The starting design is a nanobody modelled against a carboxypeptidase regulatory-like domain-containing protein from Pirellulales. Its CDR1 and CDR2 loops lie against the target's strands, while CDR2 and the framework meet a long loop and CDR3 reaches a short helix.

Target: MTSRFACCVALLAAIGCGSGTSGPATYPVTGVVTLAGAPVEGAILQFTPASPDLGIAGAQATTRPDGTFDVKIELDMGKTSKQGLPPGEYKVAVTKLELAPGQTTLTKPPQNVLPPQYATTDSSPLTITVKADGENRFDFPLAK

Starting nanobody: EVQLVESGGGLVQAGGSLRLSCVASGIKYFIFIMAWYRQPPGNERDWVATIAADHKYYADSVKGRFTVSRDNAKNTLYLQMNSLEPEDTATYYCWDYRSGIWGQGTLVTVSS

The predicted pose of the binder on its target:
């Protein structure tokens, strides 16, 4: 592509198509998870469309040590990913699994250590609305 | 209605390998947390492995020999079982954390 045209970017109206992926247009989604004011590392967030019309089954994120996350959808059977979410409403579930303490030999499954109301999108009070025209930052201050 | 169907069980000699599959159907959501359990003949159901997003957890009895994985596009959970021992003989069940539903199980028999 020549840099002679800003319009060459318009010819690349397919710039949003990205190299090797074309899925729905997405917009960055970020935020932080805290519990009683403290960041939650290693939490798993599930984003489920409130309507089947959004054209995706869902998306996920995992929190970093400072509790922050970026959302990605997975494409091509998980071989590639695309940042963000399509515009629309999503139900949000948050879980964090930890191995039970005191096990000399690991025989028990990991358990969710976050409040159970957040564990499934059916029970969770958390929702977001992703918009094409603004910042999509959603902080989740979980209550005990 | 969510249904889980396991397959891939069978008779195998000690030291052999099998790959189990668990296909989820009737699901309107992306499955993030699933597990494998097994029930040896005449015994209680024991935890084997859990997959949660990118995290994998194993019972010590299978660690290093079994690998859990998932193909999200197919809503399918896998259990690769290597270096099988007679003590691995059991009916293997998959379990979906969100729904709490169990599959019907697939029998694995490991002969000495």
């Amino acid at each position: 592509m020549t840099s002679r045209f800003a319009c060459c970017v318009a010819l690349l109206a397919a710039i949003g198509c990205g190299s090797g992926t074309s899925g729905p247009a997405t917009y960055p989604v970020t935020g932080v998870v805290t519990l009683a004011g403290a960041p939650v590392e290693g939490a798993i967030l599930q984003f489920t469309p409130a309507s089947p019309d959004l054209g995706i089954a869902g998306a996920q994120a995992t929190t970093r040590p400072d509790g922050t996350f970026d959302v990605k959808i997975e494409l091509d059977m998980g071989k590639t990913s695309k940042q963000g979410l399509p515009p629309g409403e999503y139900k949000v579930a948050v879980t964090k699994l930890e191995l039970a303490p005191g096990q000399t030999t690991l025989t028990k499954p990991p358990q969710n250590v976050l409040p159970p109301q957040y564990a499934t999108t059916d029970s969770s009070p958390l929702t977001i609305t992703v918009k094409a025209d603004g910042e999509n930052r959603f902080d989740f201050p979980l209550a005990k | 209605e969510v249904q889980l169907v396991e397959s891939g069980g069978g008779l195998v000699q000690a030291g052999g390998s099998l790959r189990l599959s668990c296909v989820a159907s009737g699901i309107k959501y992306f499955i993030f947390i699933m597990a494998w359990y097994r029930q040896p003949p005449g015994n209680e159901r024991d935890w084997v492995a859990t997959i949660a997003a990118d995290h994998k957890y194993y019972a010590d009895s299978v660690k290093g020999r079994f690998t859990v994985s998932r193909d999200n596009a197919k809503n399918t959970l896998y259990l690769q079982m290597n270096s099988l021992e007679p003590e691995d003989t059991a009916t293997y069940y998959c379990w979906d954390y969100r729904s709490g539903i169990w599959g019907q199980g697939t029998l694995v028999t490991v002969s000495s």

Numbering is sequential along each chain, with no antibody scheme. All structures and binding effects here are computed, and only experiments could confirm them. Each step mutates the best design so far, the baseline.

We begin with threonine 50 to isoleucine, tyrosine 57 to isoleucine and arginine 98 to histidine. Thr50 and Tyr57 rest on the target's Pro110, Tyr57 hydrogen-bonds to the target's Leu97 backbone, and Arg98 forms a salt bridge with the target's Asp122. Versus the baseline, this variant is predicted to bind far worse. No reliable pose emerges, perhaps because separate parts of the interface are disturbed together.

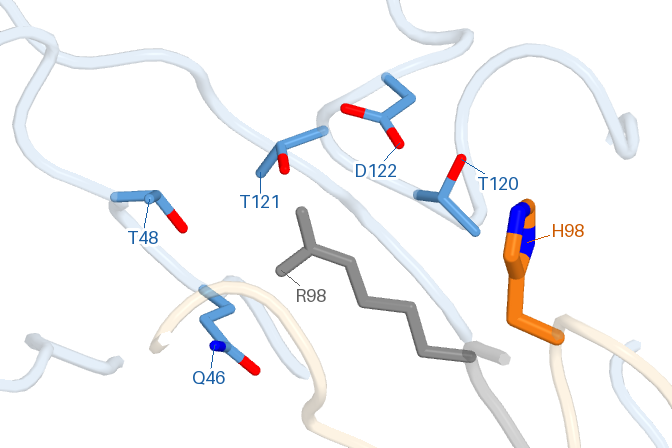
Arginine 98 to histidine near the target's Thr120, Thr121 and Asp122, with old side chains gray, new ones orange and target residues blue. Dashes in these pictures mark polar contacts in a single prediction; some don't hold up in repeat predictions, and the text doesn't count them.

Next come alanine 52 to asparagine and tyrosine 57 to phenylalanine, both at positions touching the target's Leu97. The pair is a keeper, with better predicted binding, and becomes the baseline. Asn52 adds contact with the target's Ile44 and a hydrogen bond to its Thr95. Phe57 gives up the hydroxyl's bond but lies against the target's Leu97, Leu99 and Pro110, a greasy patch that plausibly suits a plain ring. Either mutation could be responsible.

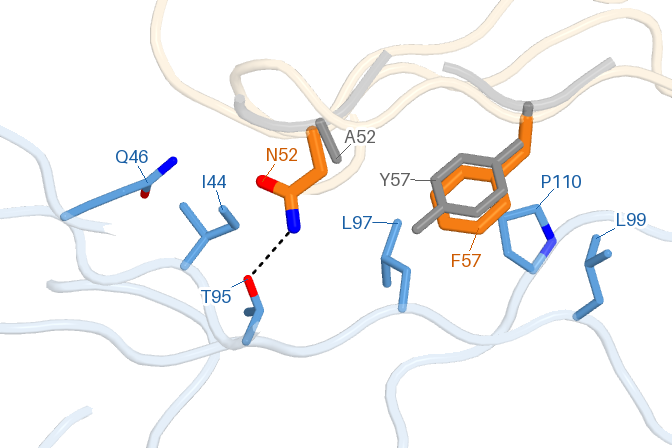
Alanine 52 to asparagine and tyrosine 57 to phenylalanine beside the target's Ile44, Thr95, Leu97 and Pro110.

Phenylalanine 57 to valine alters the residue on that patch, and tyrosine 58 to phenylalanine alters one that grazes the target's Leu106. Per the model, they probably lower affinity sharply. The nanobody finds no convincing placement; valine may be too short to cover the patch.

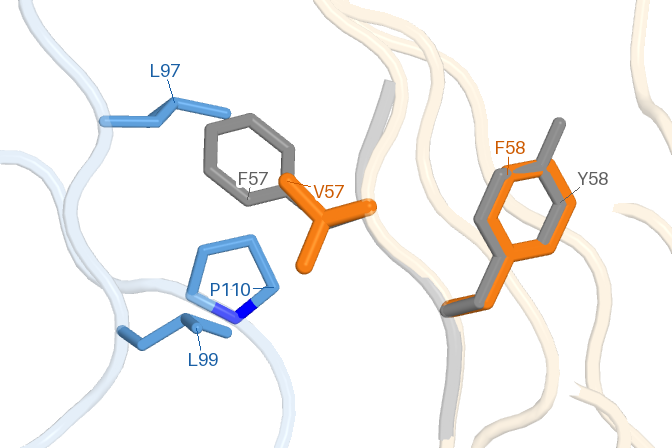
Phenylalanine 57 to valine and tyrosine 58 to phenylalanine, overlaid on the baseline pose by the target's Leu97, Leu99 and Pro110.

The next step combines tyrosine 29 to phenylalanine, phenylalanine 32 to leucine and tyrosine 58 to leucine. Phe32 leans on the target's Gln46, while the tyrosines only brush the target. Taken together, these mutations appear to strongly disfavor binding in the prediction. Leu32 still meets the target's Gln46 and little else changes, so the contacts do not explain the loss.

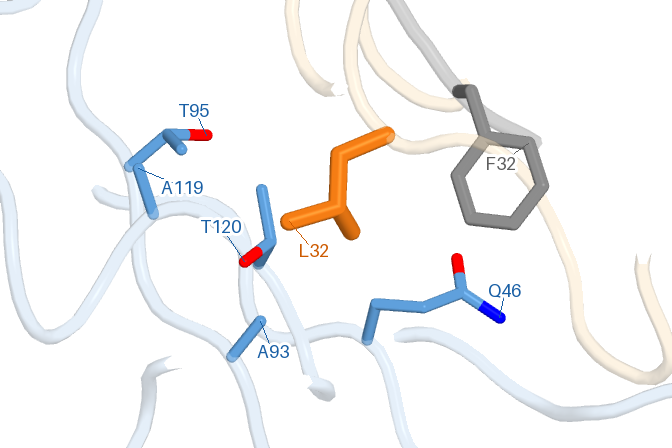
Phenylalanine 32 to leucine near the target's Gln46 and Thr95.

Now we try lysine 28 to arginine, aspartate 54 to isoleucine, tyrosine 97 to phenylalanine and arginine 98 to phenylalanine. Of the old residues, only Arg98 makes firm contact, with the target's Thr120 and Asp122. Engineered into the baseline, the set loosens predicted binding. Ile54, Phe97 and Phe98 all find new packing, but the salt bridge goes, as does Asn52's bond to the target's Thr95. Those losses may outweigh the added hydrophobic contact.

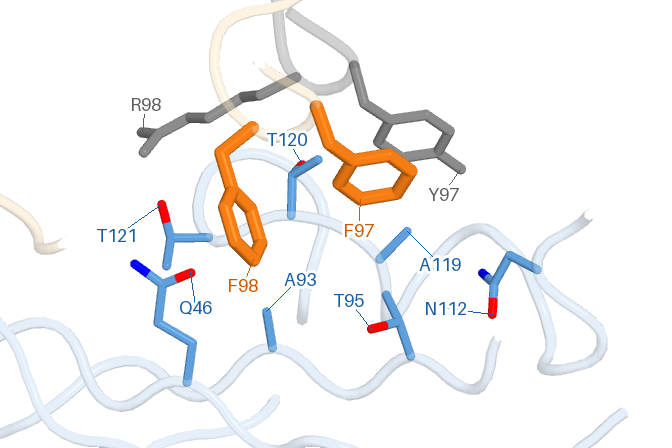
Tyrosine 97 and arginine 98, each to phenylalanine, near the target's Gln46, Thr95 and Ala119.

Phenylalanine 32 to tyrosine, isoleucine 33 to tyrosine and alanine 53 to glycine follow. Phe32 touches the target's Gln46, Ile33 its Thr95 and Leu97, and Ala53 its Ile44. In terms of predicted binding, this is an improvement, and all three carry forward. Tyr32 spreads across the target's Ile44, Gln46, Ala93 and Thr95, hydrogen-bonding to the last. Tyr33 stays on the target's Leu97, Gly53 makes little contact, and the binder's Arg70 bonds to the target's Gln60. The added polar contacts may help, though no mutation is isolated.

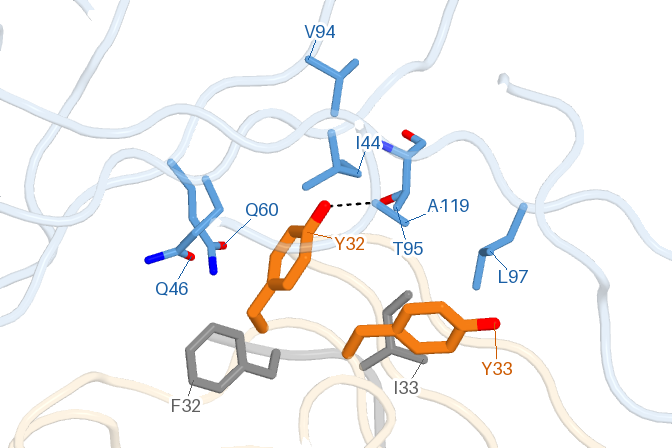
Phenylalanine 32 and isoleucine 33, each to tyrosine, by the target's Ile44, Gln46, Thr95 and Leu97.

Then come phenylalanine 30 to tyrosine, tyrosine 32 to phenylalanine, aspartate 54 to glutamate and phenylalanine 57 to methionine. Phe30 covers the target's Gln46 and Gln60, Tyr32 bonds to its Thr95, Asp54 sits near its like-charged Glu74, and Phe57 fills the greasy patch. Against the baseline, predicted binding is far worse. Met57 keeps the patch and Glu54 gains a salt bridge to the target's Lys72, but Tyr30 shifts to the target's Ile56 and Phe32 cannot make the hydroxyl's bonds. The CDR1 rearrangement may be the cost.

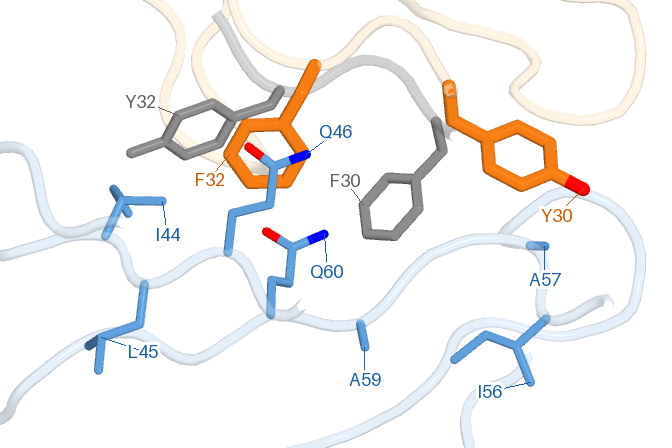
Phenylalanine 30 to tyrosine and tyrosine 32 to phenylalanine near the target's Gln46, Ile56 and Gln60.

Asparagine 52 to lysine comes with phenylalanine 57 to tyrosine. Asn52 bonds to the target's Thr95, and both old residues touch its Leu97. This variant is one to drop, with much weaker predicted binding and no dependable pose. Since the starting design accommodates Tyr57, the likelier culprit is a long, charged lysine among hydrophobic neighbors.

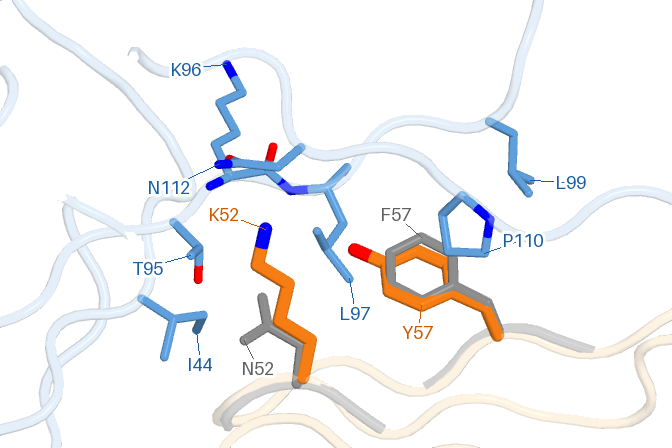
Asparagine 52 to lysine and phenylalanine 57 to tyrosine, overlaid on the baseline pose by the target's Ile44, Thr95 and Leu97.

The same positions return with asparagine 52 to isoleucine and phenylalanine 57 to valine, joined by aspartate 54 to serine near the target's Glu74. By the model's estimate, affinity probably falls steeply. The nanobody shifts: Ile52 and Ser54 bond to the target's Gln46, while Val57 leaves the target's Leu97 and Leu99. The old CDR2 side chains may have been holding the pose in register.

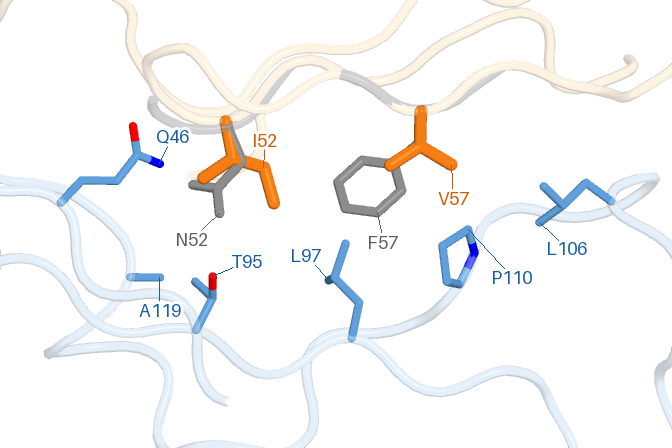
Asparagine 52 to isoleucine and phenylalanine 57 to valine, with the old binder overlaid on the new pose by the target's Gln46, Leu97 and Pro110.

Next are tyrosine 33 to lysine, threonine 50 to serine and arginine 98 to proline, whose old side chains meet the target's Leu97, Pro110 and Asp122, respectively. As a group, they appear highly unfavorable for predicted binding. No clear pose forms. A charge beside leucine or a proline constraining CDR3 could each contribute.

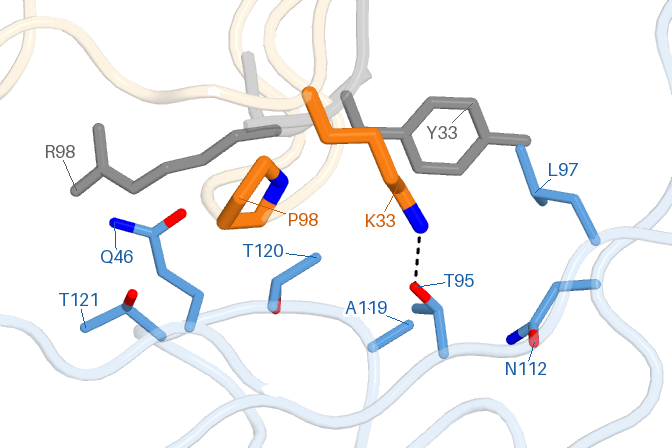
Tyrosine 33 to lysine and arginine 98 to proline near the target's Leu97, Thr120 and Thr121.

Tyrosine 33 to serine is paired with glycine 53 to leucine. Tyr33 rests on the target's Leu97, and Gly53 skims its Ile44 and Gln60. Built into the baseline, the pair loosens modelled binding. Ser33 has no lasting contact, Leu53 presses on the target's Ile44 and Gln60, and the pose moves, breaking Tyr32's bonds to the target's Thr95. Bulk may suit position 33 better than 53.

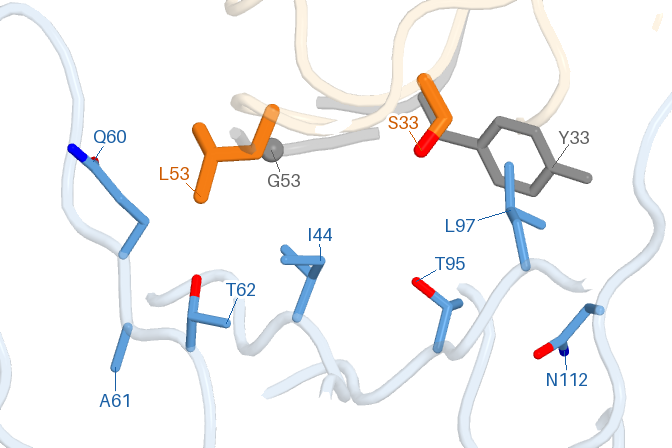
Tyrosine 33 to serine and glycine 53 to leucine near the target's Ile44, Gln60 and Leu97.

Another step brings threonine 50 to phenylalanine, asparagine 52 to aspartate, glycine 53 to serine and phenylalanine 57 to asparagine. The old residues line the surface from the target's Ile44 to its Pro110. For predicted binding, this is a long way backward. The complex has no trustworthy pose, possibly because charged and polar groups now face largely hydrophobic partners.

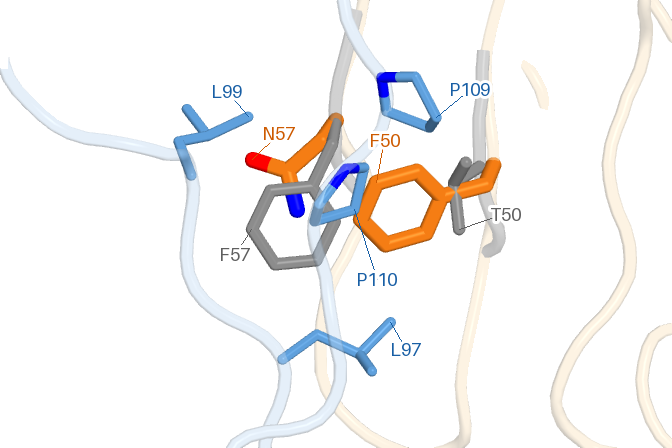
Threonine 50 to phenylalanine and phenylalanine 57 to asparagine, overlaid on the baseline pose by the target's Leu97, Leu99 and Pro110.

Now come phenylalanine 30 to glycine and arginine 98 to aspartate. Phe30 lies across the target's Gln46, Ala57, Gly58 and Gln60, and Arg98 pairs with its Asp122. Versus the baseline, the variant is predicted to bind about equally well and is not adopted. Gly30 keeps only faint contact, Asp98 still touches the target's Thr120, and the binder's Tyr29 picks up the target's Pro49. Apparently neither the ring nor the salt bridge is essential.

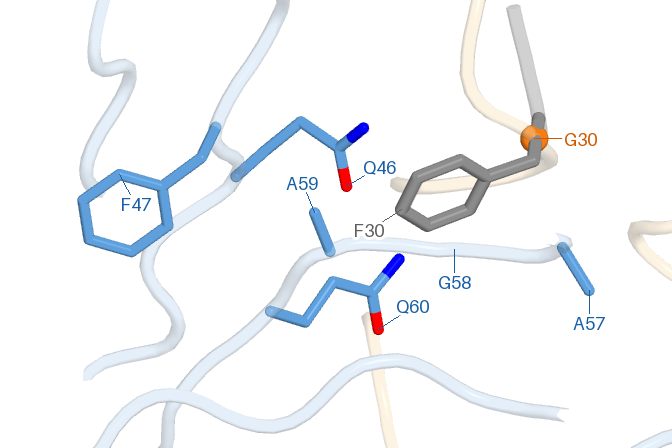
Phenylalanine 30 to glycine beside the target's Gln46, Ala57, Gly58 and Gln60.

We move to isoleucine 31 to leucine, glycine 53 to threonine, aspartate 54 to leucine and histidine 55 to methionine. Ile31 and Gly53 graze the target's Gln60, Asp54 is near its Glu74, and His55 rests on its Gly42 and Ile44. This one is dropped, with far poorer predicted binding. With no settled pose the cause is unclear, though the CDR2 turn may not tolerate so much change.

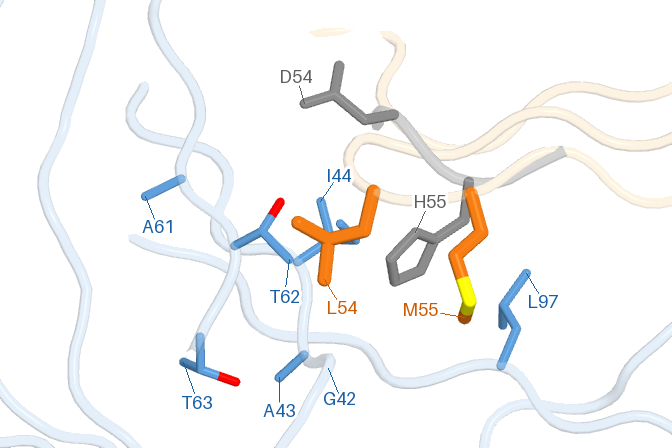
Aspartate 54 to leucine and histidine 55 to methionine, overlaid on the baseline pose by the target's Gly42, Ile44 and Thr62.

Phenylalanine 30 to glycine and arginine 98 to aspartate reappear, with tyrosine 32 to valine and glycine 100 to asparagine. Phe30 and Arg98 sit as before, Tyr32 bonds to the target's Thr95, and Gly100 has no regular partner. Per the model, the combination probably boosts affinity, and it becomes the baseline. Val32 touches only the target's Gln46, and Asn100 stays clear. Asp98 now hydrogen-bonds to the target's Gln46 and Thr121, while the binder's Tyr29 pairs backbones with the target's Gly58. Since the returning pair was neutral, the gain seems to need Val32, Asn100 or both. Smaller side chains may let the loops settle closer.

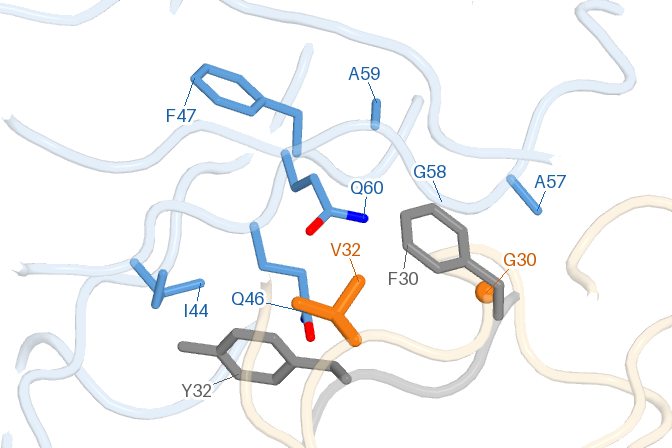
Tyrosine 32 to valine and phenylalanine 30 to glycine near the target's Gln46, Gly58 and Gln60.

Next we try valine 32 to serine, asparagine 52 to methionine and tyrosine 58 to tryptophan. Val32 meets the target's Gln46, Asn52 bonds to its Thr95, and Tyr58 brushes its Leu106. Together, they appear to weigh heavily against modelled binding, leaving no credible pose. Methionine cannot reproduce asparagine's hydrogen bonding, which may be part of the reason.

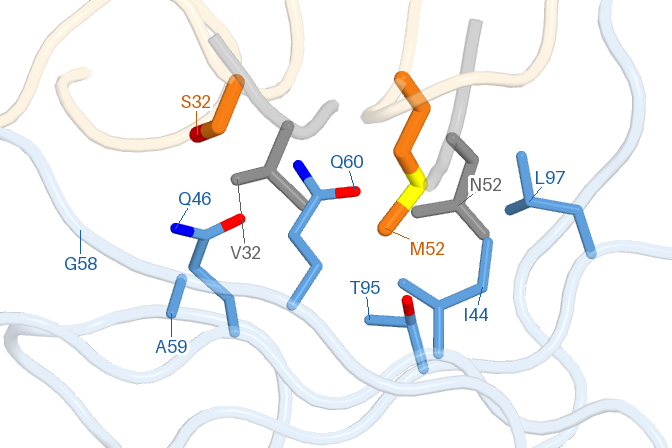
Valine 32 to serine and asparagine 52 to methionine near the target's Ile44, Gln46 and Thr95.

Aspartate 54 to proline accompanies phenylalanine 57 to leucine. In this baseline, Asp54 bonds to the target's Thr62 and forms a salt bridge with its Lys72, while Phe57 covers the greasy patch. Introduced into the baseline, the mutations greatly loosen predicted binding. The pose becomes uncertain; proline cannot make those polar contacts and may also distort the turn.

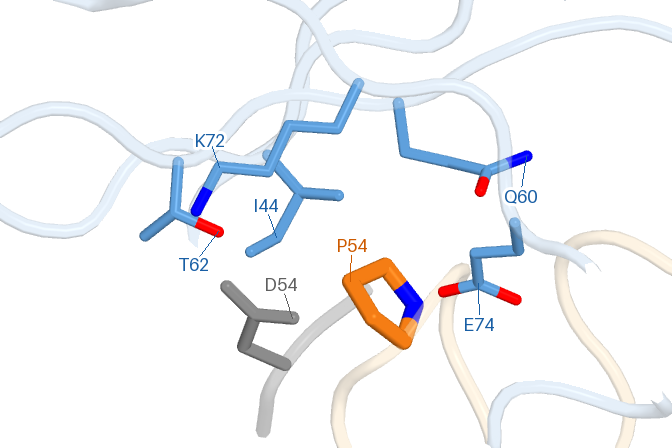
Aspartate 54 to proline near the target's Thr62, Lys72 and Glu74.

The best design overall carries Gly30, Val32, Tyr33, Asn52, Gly53, Phe57, Asp98 and Asn100. It has a confidently modelled interface and is predicted to bind far better than the start.

Final nanobody: EVQLVESGGGLVQAGGSLRLSCVASGIKYGIVYMAWYRQPPGNERDWVATINGDHKFYADSVKGRFTVSRDNAKNTLYLQMNSLEPEDTATYYCWDYDSNIWGQGTLVTVSS

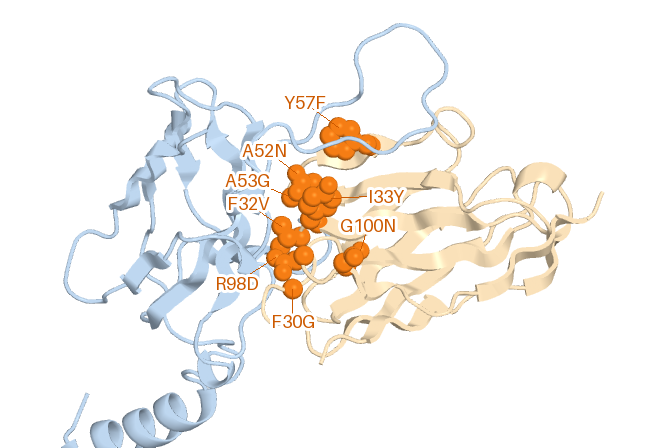
The whole final complex, with the target pale blue, the binder pale orange and side chains that differ from the start as orange spheres.

So what does this target want? The predictions favor hydrophobic cover for its Leu97, Leu99 and Pro110, supplied by the binder's Tyr33, Phe57, Thr50 and Trp47. They favor compact polar side chains nearby: Asn52 for the target's Thr95, Asp54 for its Thr62 and Lys72, and Asp98 for its Gln46 and Thr121. Small residues at binder positions 30, 32 and 53 work in this combination, with Tyr29 lying on the target's Gln46 and Thr48. The framework contributes too, with Asp60 holding the target's Leu106 backbone and Arg70 pairing with its Glu74.

The predictions discourage replacing the binder's Asn52, losing the rings at 33 or 57, adding bulk at 53, and putting proline at 54 or 98. Because every step changes several residues, these warnings rest on combinations and are not verdicts on single mutations.